Minibinder design against the amidase AmpD

The starting design is a helical minibinder of 68 residues, modelled against the 1,6-anhydro-N-acetylmuramyl-L-alanine amidase AmpD from Pseudomonadota. Its first helix and the following loop lie along the target, with further contacts from its second and fourth helices. All structures and binding effects described here are computational predictions, not experimental measurements.

Target sequence: MWLDEGWIEEDWVHRLQSPNQDARPMGTVIDTLVVHCISLPERGRDTSLITDLFLNRLDCHAHPSFGELIGLHVSSHFLIDRDGSITQFVSCEKRAWHAGISSAMYRSNFNHFSIGIELLGDIYTPFEGAQYASLKRLALELQARYPLKYAMAHSEIAPTRKTDPGPFFDWKGLRKSNTYELQIDGL

Starting design: MSFTILDLILDHHLNHAESEEEQVEAIQRAMAALGFSEEDRQRFRRLRSARGTHAMVRAVIDALRRRS

A model of the two together, with the target as the first chain:
Amino acid sequence: MWLDEGWIEEDWVHRLQSPNQDARPMGTVIDTLVVHCISLPERGRDTSLITDLFLNRLDCHAHPSFGELIGLHVSSHFLIDRDGSITQFVSCEKRAWHAGISSAMYRSNFNHFSIGIELLGDIYTPFEGAQYASLKRLALELQARYPLKYAMAHSEIAPTRKTDPGPFFDWKGLRKSNTYELQIDGL
Amino acid sequence: MSFTILDLILDHHLNHAESEEEQVEAIQRAMAALGFSEEDRQRFRRLRSARGTHAMVRAVIDALRRRS
């Protein structure tokens, strides 16, 4: 495995660089994974719509609900598809635009110091075993490169505003119950 | 408006707001983009003055979700 300037250069990670990124503050310590879920339309499973969104290529006429998305610029570092395929959109050395207004553990502005990981899915449906396997593989790779200390839900850093990844996301592979401390374990 | 679409609009407007003042202005821009009148937006500013930014944010999110 090789990470050059925050990109995973392995055949199990597809690279599709998003323009929706900027610099992290000088001296930032990257210590947090933030887990999200996303689908378009709601409960949709077409991965290409999410990749198009993050690349500013979404055809906003492709679905009646997409008109509101014209001109929006959002991203994450990674997307994990239902079959476990991983795409990286933003260098881990750079800020992706995934957290919004965020505050937890007496810290704020989680885009500054976190890595955003999206799972294709929704808050109403369990995630796939292949997604958990890929998430574990990805988290181990990132832990080897960065001083990761925490794994948190989007809903935990923005608790009144966000609900993802939702109650069907199983945290056992990334942390123990009742803690944000990252603990990647095989079982 | 679906839950997912509302969430993406909010993320877009809120991803670059660092200070409390920037957060308030980002929320005001999001409300304007979603069709809230200046009168409605001033109502939420008064709520911030009376009850603080956290209360305003919660109330704005509730109002946006009622429109969806």
């Amino acid at each position: 495995m090789w990470l050059d300037e925050g990109w995973i250069e392995e055949d199990w990670v597809h690279r599709l660089q998003s323009p929706n990124q900027d610099a992290r503050p000088m001296g930032t310590v990257i210590d947090t994974l933030v887990v999200h879920c996303i689908s378009l339309p709601e409960r949709g499973r077409d991965t290409s719509l999410i990749t198009d969104l993050f690349l500013n290529r979404l055809d906003c006429h492709a679905h009646p609900s997409f008109g509101e998305l014209i001109g929006l610029h959002v991203s994450s570092h990674f997307l994990i598809d239902r079959d476990g395929s991983i795409t990286q959109f933003v260098s881990c050395e750079k800020r992706a635009w995934h957290a919004g207004i965020s505050s937890a553990m007496y810290r704020s502005n989680f885009n500054h110091f976190s890595i955003g990981i999206e799972l294709l899915g929704d808050i109403y449906t369990p995630f796939e075993g292949a997604q958990y396997a890929s998430l574990k593989r990805l988290a181990l790779e990132l832990q080897a490169r960065y001083p990761l200390k925490y794994a948190m839900a989007h809903s935990e850093i923005a608790p009144t505003r966000k609900t993802d990844p939702g109650p069907f996301f199983d945290w056992k592979g990334l942390r123990k119950s009742n803690t944000y401390e990252l603990q990647i374990d095989g079982l | 408006m679906s839950f997912t679409i509302l969430d993406l609009i909010l993320d877009h407007h809120l991803n670059h707001a660092e200070s409390e003042e920037e957060q308030v202005e980002a929320i005001q821009r999001a409300m304007a983009a979603l069709g809230f009148s200046e009168e409605d937006r001033q109502r939420f500013r008064r709520l911030r003055s009376a009850r603080g930014t956290h209360a305003m944010v919660r109330a704005v999110i509730d109002a946006l979700r009622r429109r969806s």

Binder Ile5, Leu8 and Ile9 rest on a hydrophobic patch that includes target Leu53, Leu69 and Leu72. Binder Asp7 and Asp11 form salt bridges in the region of target Arg161 and Lys162, while binder Leu14 and Asn15 meet the target loop from Trp97 to Ile101. Each round alters the working design, the best one so far, and is compared with it.

In round 1, Val57→Leu raises predicted affinity and is kept. Valine at this position in the binder's fourth helix has no steady contact with the target, whereas the longer leucine reaches target Ile101. It probably helps by extending the hydrophobic cluster that binder Leu14 and Ile27 form around that residue. Binder Glu18 also gains a salt bridge with target Arg95.

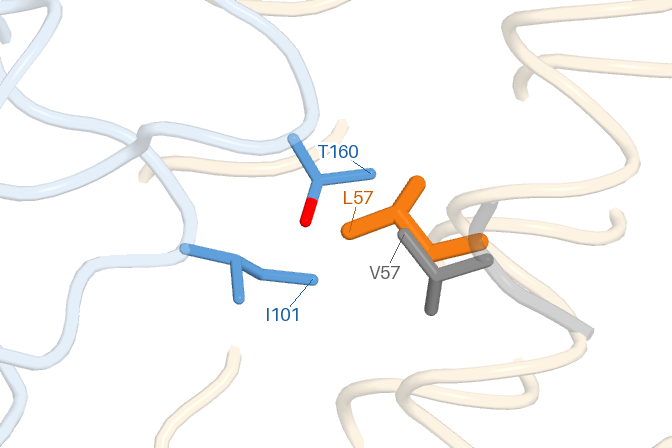
Val57→Leu near target Ile101 and Thr160, with the old side chain in gray, the new one in orange and target residues in blue. In every panel, a dashed line is a polar contact in that particular model; only those that persist from model to model count as bonds in the text.

Round 2 makes the change Arg51→Gly, and predicted affinity rises, so the glycine stays. Neither residue in this binder loop steadily touches the target, although binder Ile61 picks up a contact with target Thr160. Glycine may let the loop turn more easily, but the contacts offer no direct explanation.

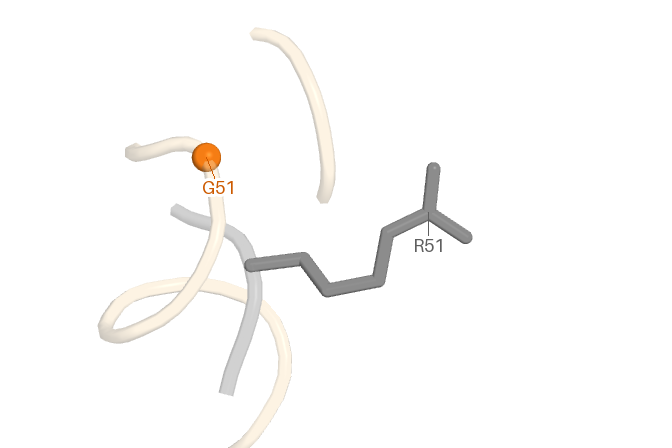
Arg51→Gly, with no target residue close enough to be drawn.

With Ile5→Tyr in round 3, predicted affinity falls sharply. The isoleucine, in the first helix, lies against target Ser65, Glu68 and Leu69. Tyrosine keeps these partners, reaches target Leu40 and Phe66, and adds hydrogen bonds to Ser65 and Glu68. Elsewhere, binder Asp7 sits closer against target Lys162 and binder Ile61 leaves target Thr160. The added contacts do not explain the fall, though the ring may suit this patch less well than a compact aliphatic group. Ile5 is retained.

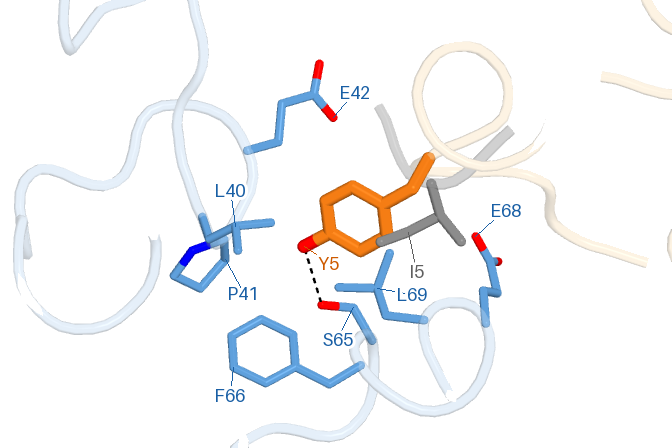
Ile5→Tyr among target Leu40, Ser65, Phe66, Glu68 and Leu69.

Round 4 tries Gln23→Asn in the second helix, and predicted affinity falls. Both side chains touch target Ile101, and binder Ile61 again loses target Thr160. The shorter asparagine may cover Ile101 less well and is generally less comfortable in a helix. The working design keeps Gln23.

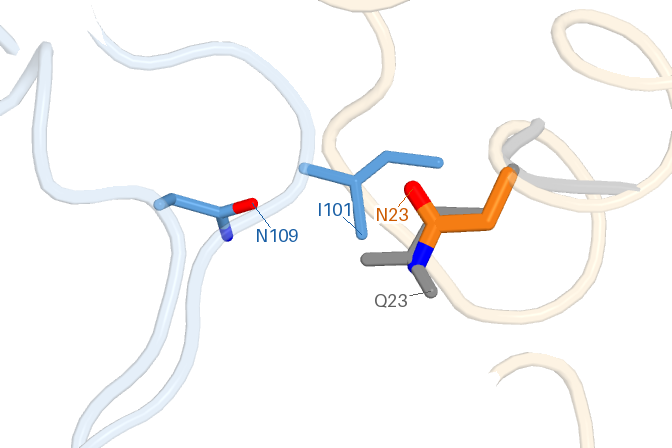
Gln23→Asn beside target Ile101 and Asn109.

Ala17→Arg, in round 5, brings a large fall in predicted affinity and is discarded. The alanine sits in the loop after the first helix and only grazes target Asn109. The variant cannot be placed reliably on the target, so the cause is uncertain. A long, charged side chain might disturb the loop that carries binder Asn15 and His16.

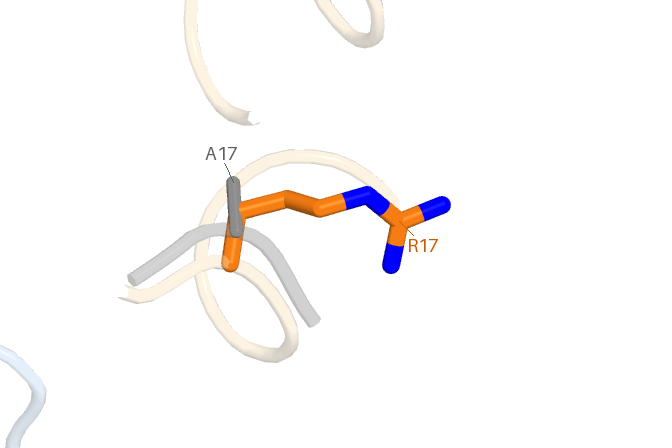
Ala17→Arg laid onto the earlier design's pose, with no target residue near enough to be drawn.

Round 6 introduces Asp7→Gln, and predicted affinity rises. Aspartate in the first helix forms a salt bridge with target Lys162. Glutamine instead lies along that lysine, hydrogen-bonds to it and reaches the backbone of target Arg161. Its extra length and its ability to donate hydrogen bonds plausibly outweigh the lost charge pair, especially as binder Asp11 already pairs with Lys162. Gln7 is carried forward, even though binder Ile61 loses its contact with target Thr160.

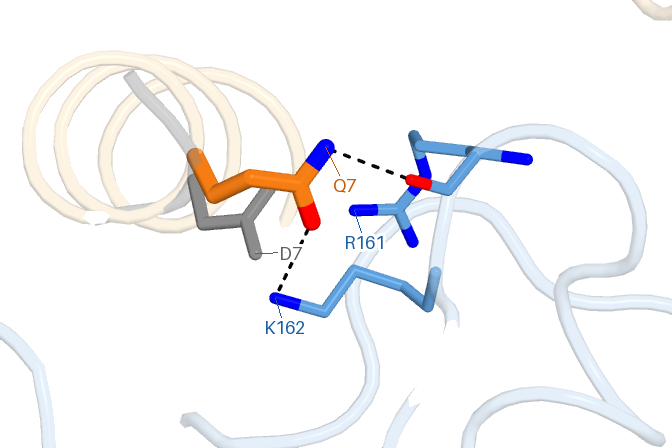
Asp7→Gln next to target Arg161 and Lys162.

In round 7, Ser19→Thr leaves predicted affinity about level. Neither side chain at this binder loop position has a lasting contact with the target, so the added methyl group presumably has little to act on. Ser19 remains.

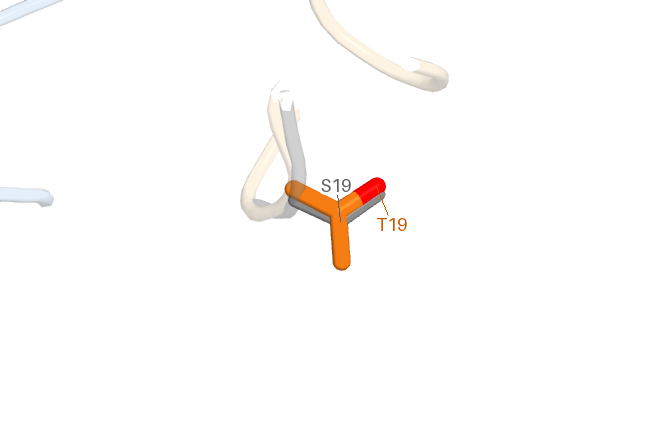
Ser19→Thr, with no target residue within drawing range.

Round 8 combines Ile5→Lys with Asn15→Thr, and predicted affinity drops steeply. In the working design, Ile5 rests on target Leu69. Asn15, just past the first helix, lies against target Trp97 and hydrogen-bonds to target Asn111 and to the backbone of Trp97, His98, Ala99 and Gly100. The variant has no dependable placement. Lysine would bring charge to a hydrophobic contact, and threonine lacks the amide that serves this network, so either change could be responsible. Neither is kept.

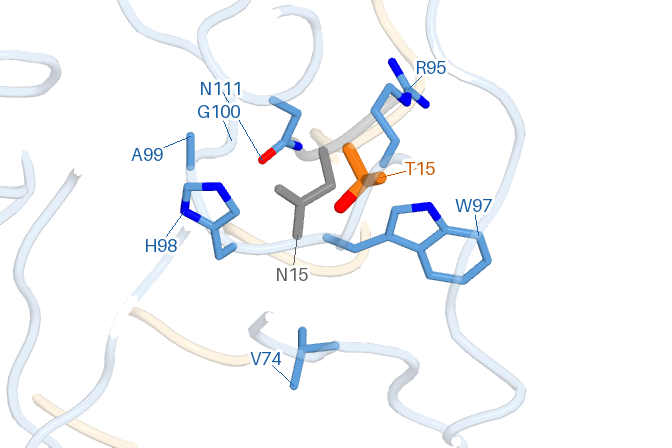
Asn15→Thr near target Arg95, Trp97, His98, Ala99, Gly100 and Asn111.

Round 9 tests Asn15→Asp alone, and predicted affinity falls a long way. Aspartate still touches target Trp97 and bonds to Ala99, Gly100 and Asn111. However, the bonds to the Trp97 and His98 backbone disappear, as do the backbone bonds from this position to Asn111 and from binder Leu14 to target Ile101. The two side chains are nearly the same shape, which suggests that the site needs asparagine's hydrogen-bond donor and tolerates a negative charge poorly. Asn15 stays.

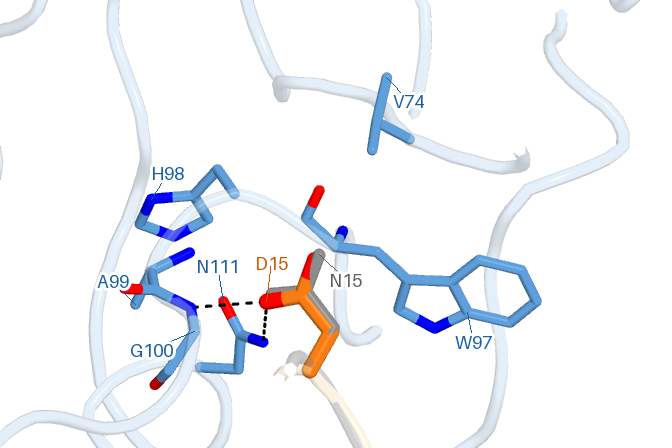
Asn15→Asp beside target Trp97, His98, Ala99, Gly100 and Asn111.

Pairing Asn15→Ser with Leu57→Val in round 10 lowers predicted affinity greatly, and both are dropped. No trustworthy arrangement of the complex emerges. Serine is probably too short to reproduce the asparagine's network, while valine undoes round 1 at a position where leucine now touches target Ile101 and Arg161. Their separate shares cannot be read from this round.

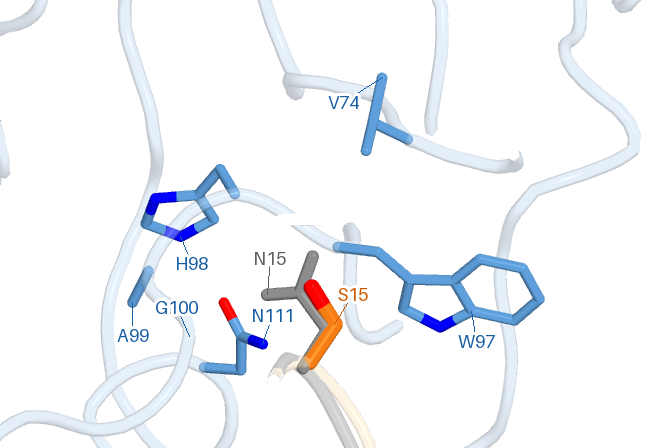
Asn15→Ser facing target Val74, Trp97 to Gly100, and Asn111.

Round 11 makes Arg58→Lys and Ile61→Thr, both in the fourth helix, and predicted affinity rises. Arg58 lies against target Thr160, which the lysine only brushes, and Thr61 keeps the isoleucine's contact with target Arg161. The backbone of binder Asn15 gains a hydrogen bond to target Arg95, while binder Glu18 loses its salt bridge to the same residue. A smaller, more polar side chain may suit the surface near Arg161, but neither change can be credited alone. Both enter the working design.

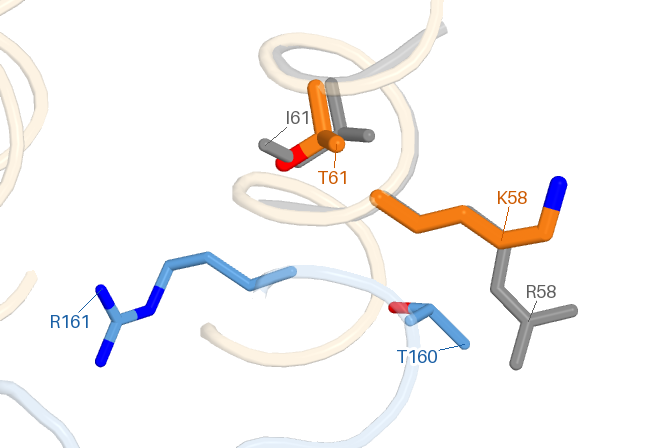
Ile61→Thr and Arg58→Lys near target Thr160 and Arg161.

After Leu14→Tyr in round 12, predicted affinity falls heavily. The leucine, at the end of the first helix, fits against target Gly100, Ile101 and Arg161, and its backbone bonds to that of Ile101. The variant gives no reliable binding geometry, possibly because the ring is too bulky for this space and displaces neighbouring Asn15. Leu14 is retained.

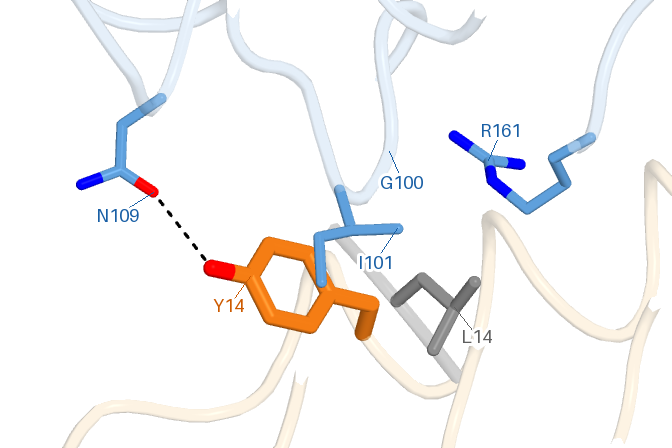
Leu14→Tyr among target Gly100, Ile101, Asn109 and Arg161.

Round 13, Thr4→Ser, leaves predicted affinity essentially unchanged. Threonine, early in the first helix, only skims target Ser39, Leu40 and Glu42, while serine settles against Glu42. Either small hydroxyl side chain seems adequate here, and Thr4 stays.

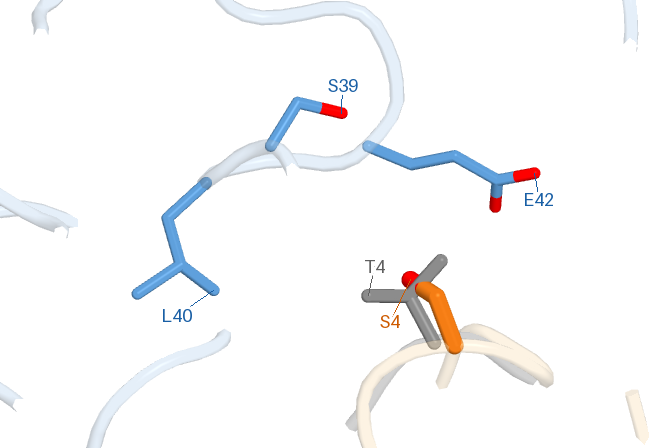
Thr4→Ser near target Ser39, Leu40 and Glu42.

In round 14, Ile5→Thr together with Gln7→Asp produces a steep fall in predicted affinity. Threonine keeps the contact with target Leu69 and adds a hydrogen bond to the backbone of target Ser65, and binder Ile9 gains a contact with target Glu68. Aspartate restores the salt bridge to target Lys162 but gives up the bond to the Arg161 backbone. Reversing round 6 probably costs something, as may the smaller nonpolar surface at position 5, but the effects are not separated. Neither change is kept.

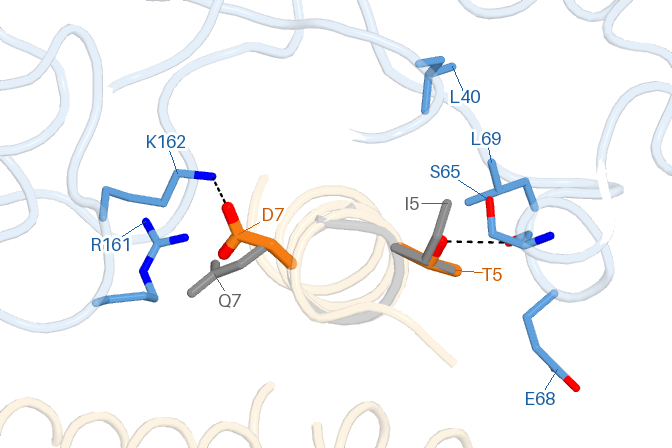
Ile5→Thr and Gln7→Asp with target Ser65, Glu68, Leu69, Arg161 and Lys162.

With Arg65→His in round 15, predicted affinity holds roughly steady. By now this arginine in the fourth helix has only a faint contact with target Thr160 and Thr163, and histidine has no steady one. Binder Ile9 also loses touch with target Leu72. Position 65 appears to contribute little, and the arginine remains.

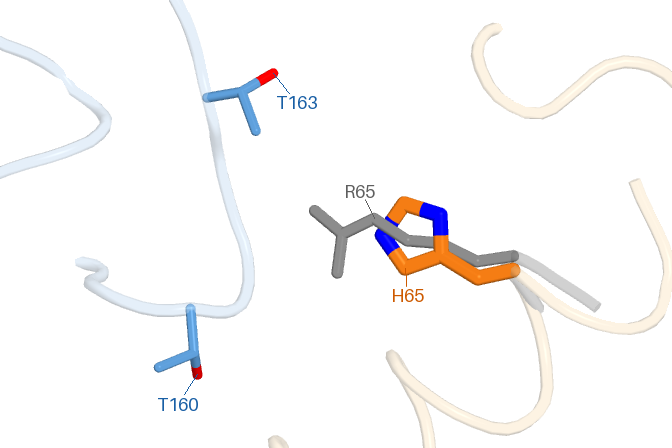
Arg65→His near target Thr160 and Thr163.

The best design overall comes from round 11 and carries Asp7→Gln, Arg51→Gly, Val57→Leu, Arg58→Lys and Ile61→Thr. Its predicted affinity is far above that of the starting design, and its interface is modelled with confidence.

Final design: MSFTILQLILDHHLNHAESEEEQVEAIQRAMAALGFSEEDRQRFRRLRSAGGTHAMLKAVTDALRRRS

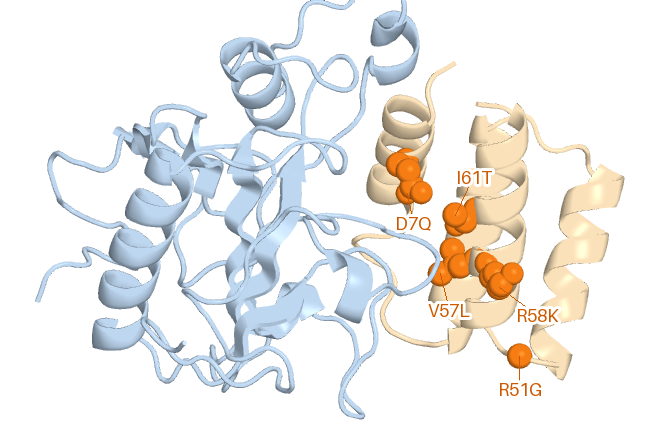
The whole final complex, with the target in pale blue, the binder in pale orange and side chains that differ from the start as orange spheres.

Against this target, the predictions favor a neutral asparagine at binder position 15, bonded to the target backbone from Trp97 to Gly100 and to Asn111. Around target Ile101 they favor leucines at binder positions 14 and 57, with glutamine rather than asparagine at 23. Isoleucine fares best of the residues tried at position 5, beside target Leu69, although lysine and threonine appear only in paired changes. Near target Arg161 and Lys162, glutamine is preferred to aspartate at position 7. Binder Leu8, Asp11, His12 and His16 keep their hydrophobic and polar contacts in the final design but are untested.

Gly51 and the pairing of Lys58 with Thr61 are also favored, for less clear reasons, while positions 4, 19 and 65 tolerate the replacements tried. The predictions argue against tyrosine at 5 or 14, arginine at 17, and giving up the amide at 15.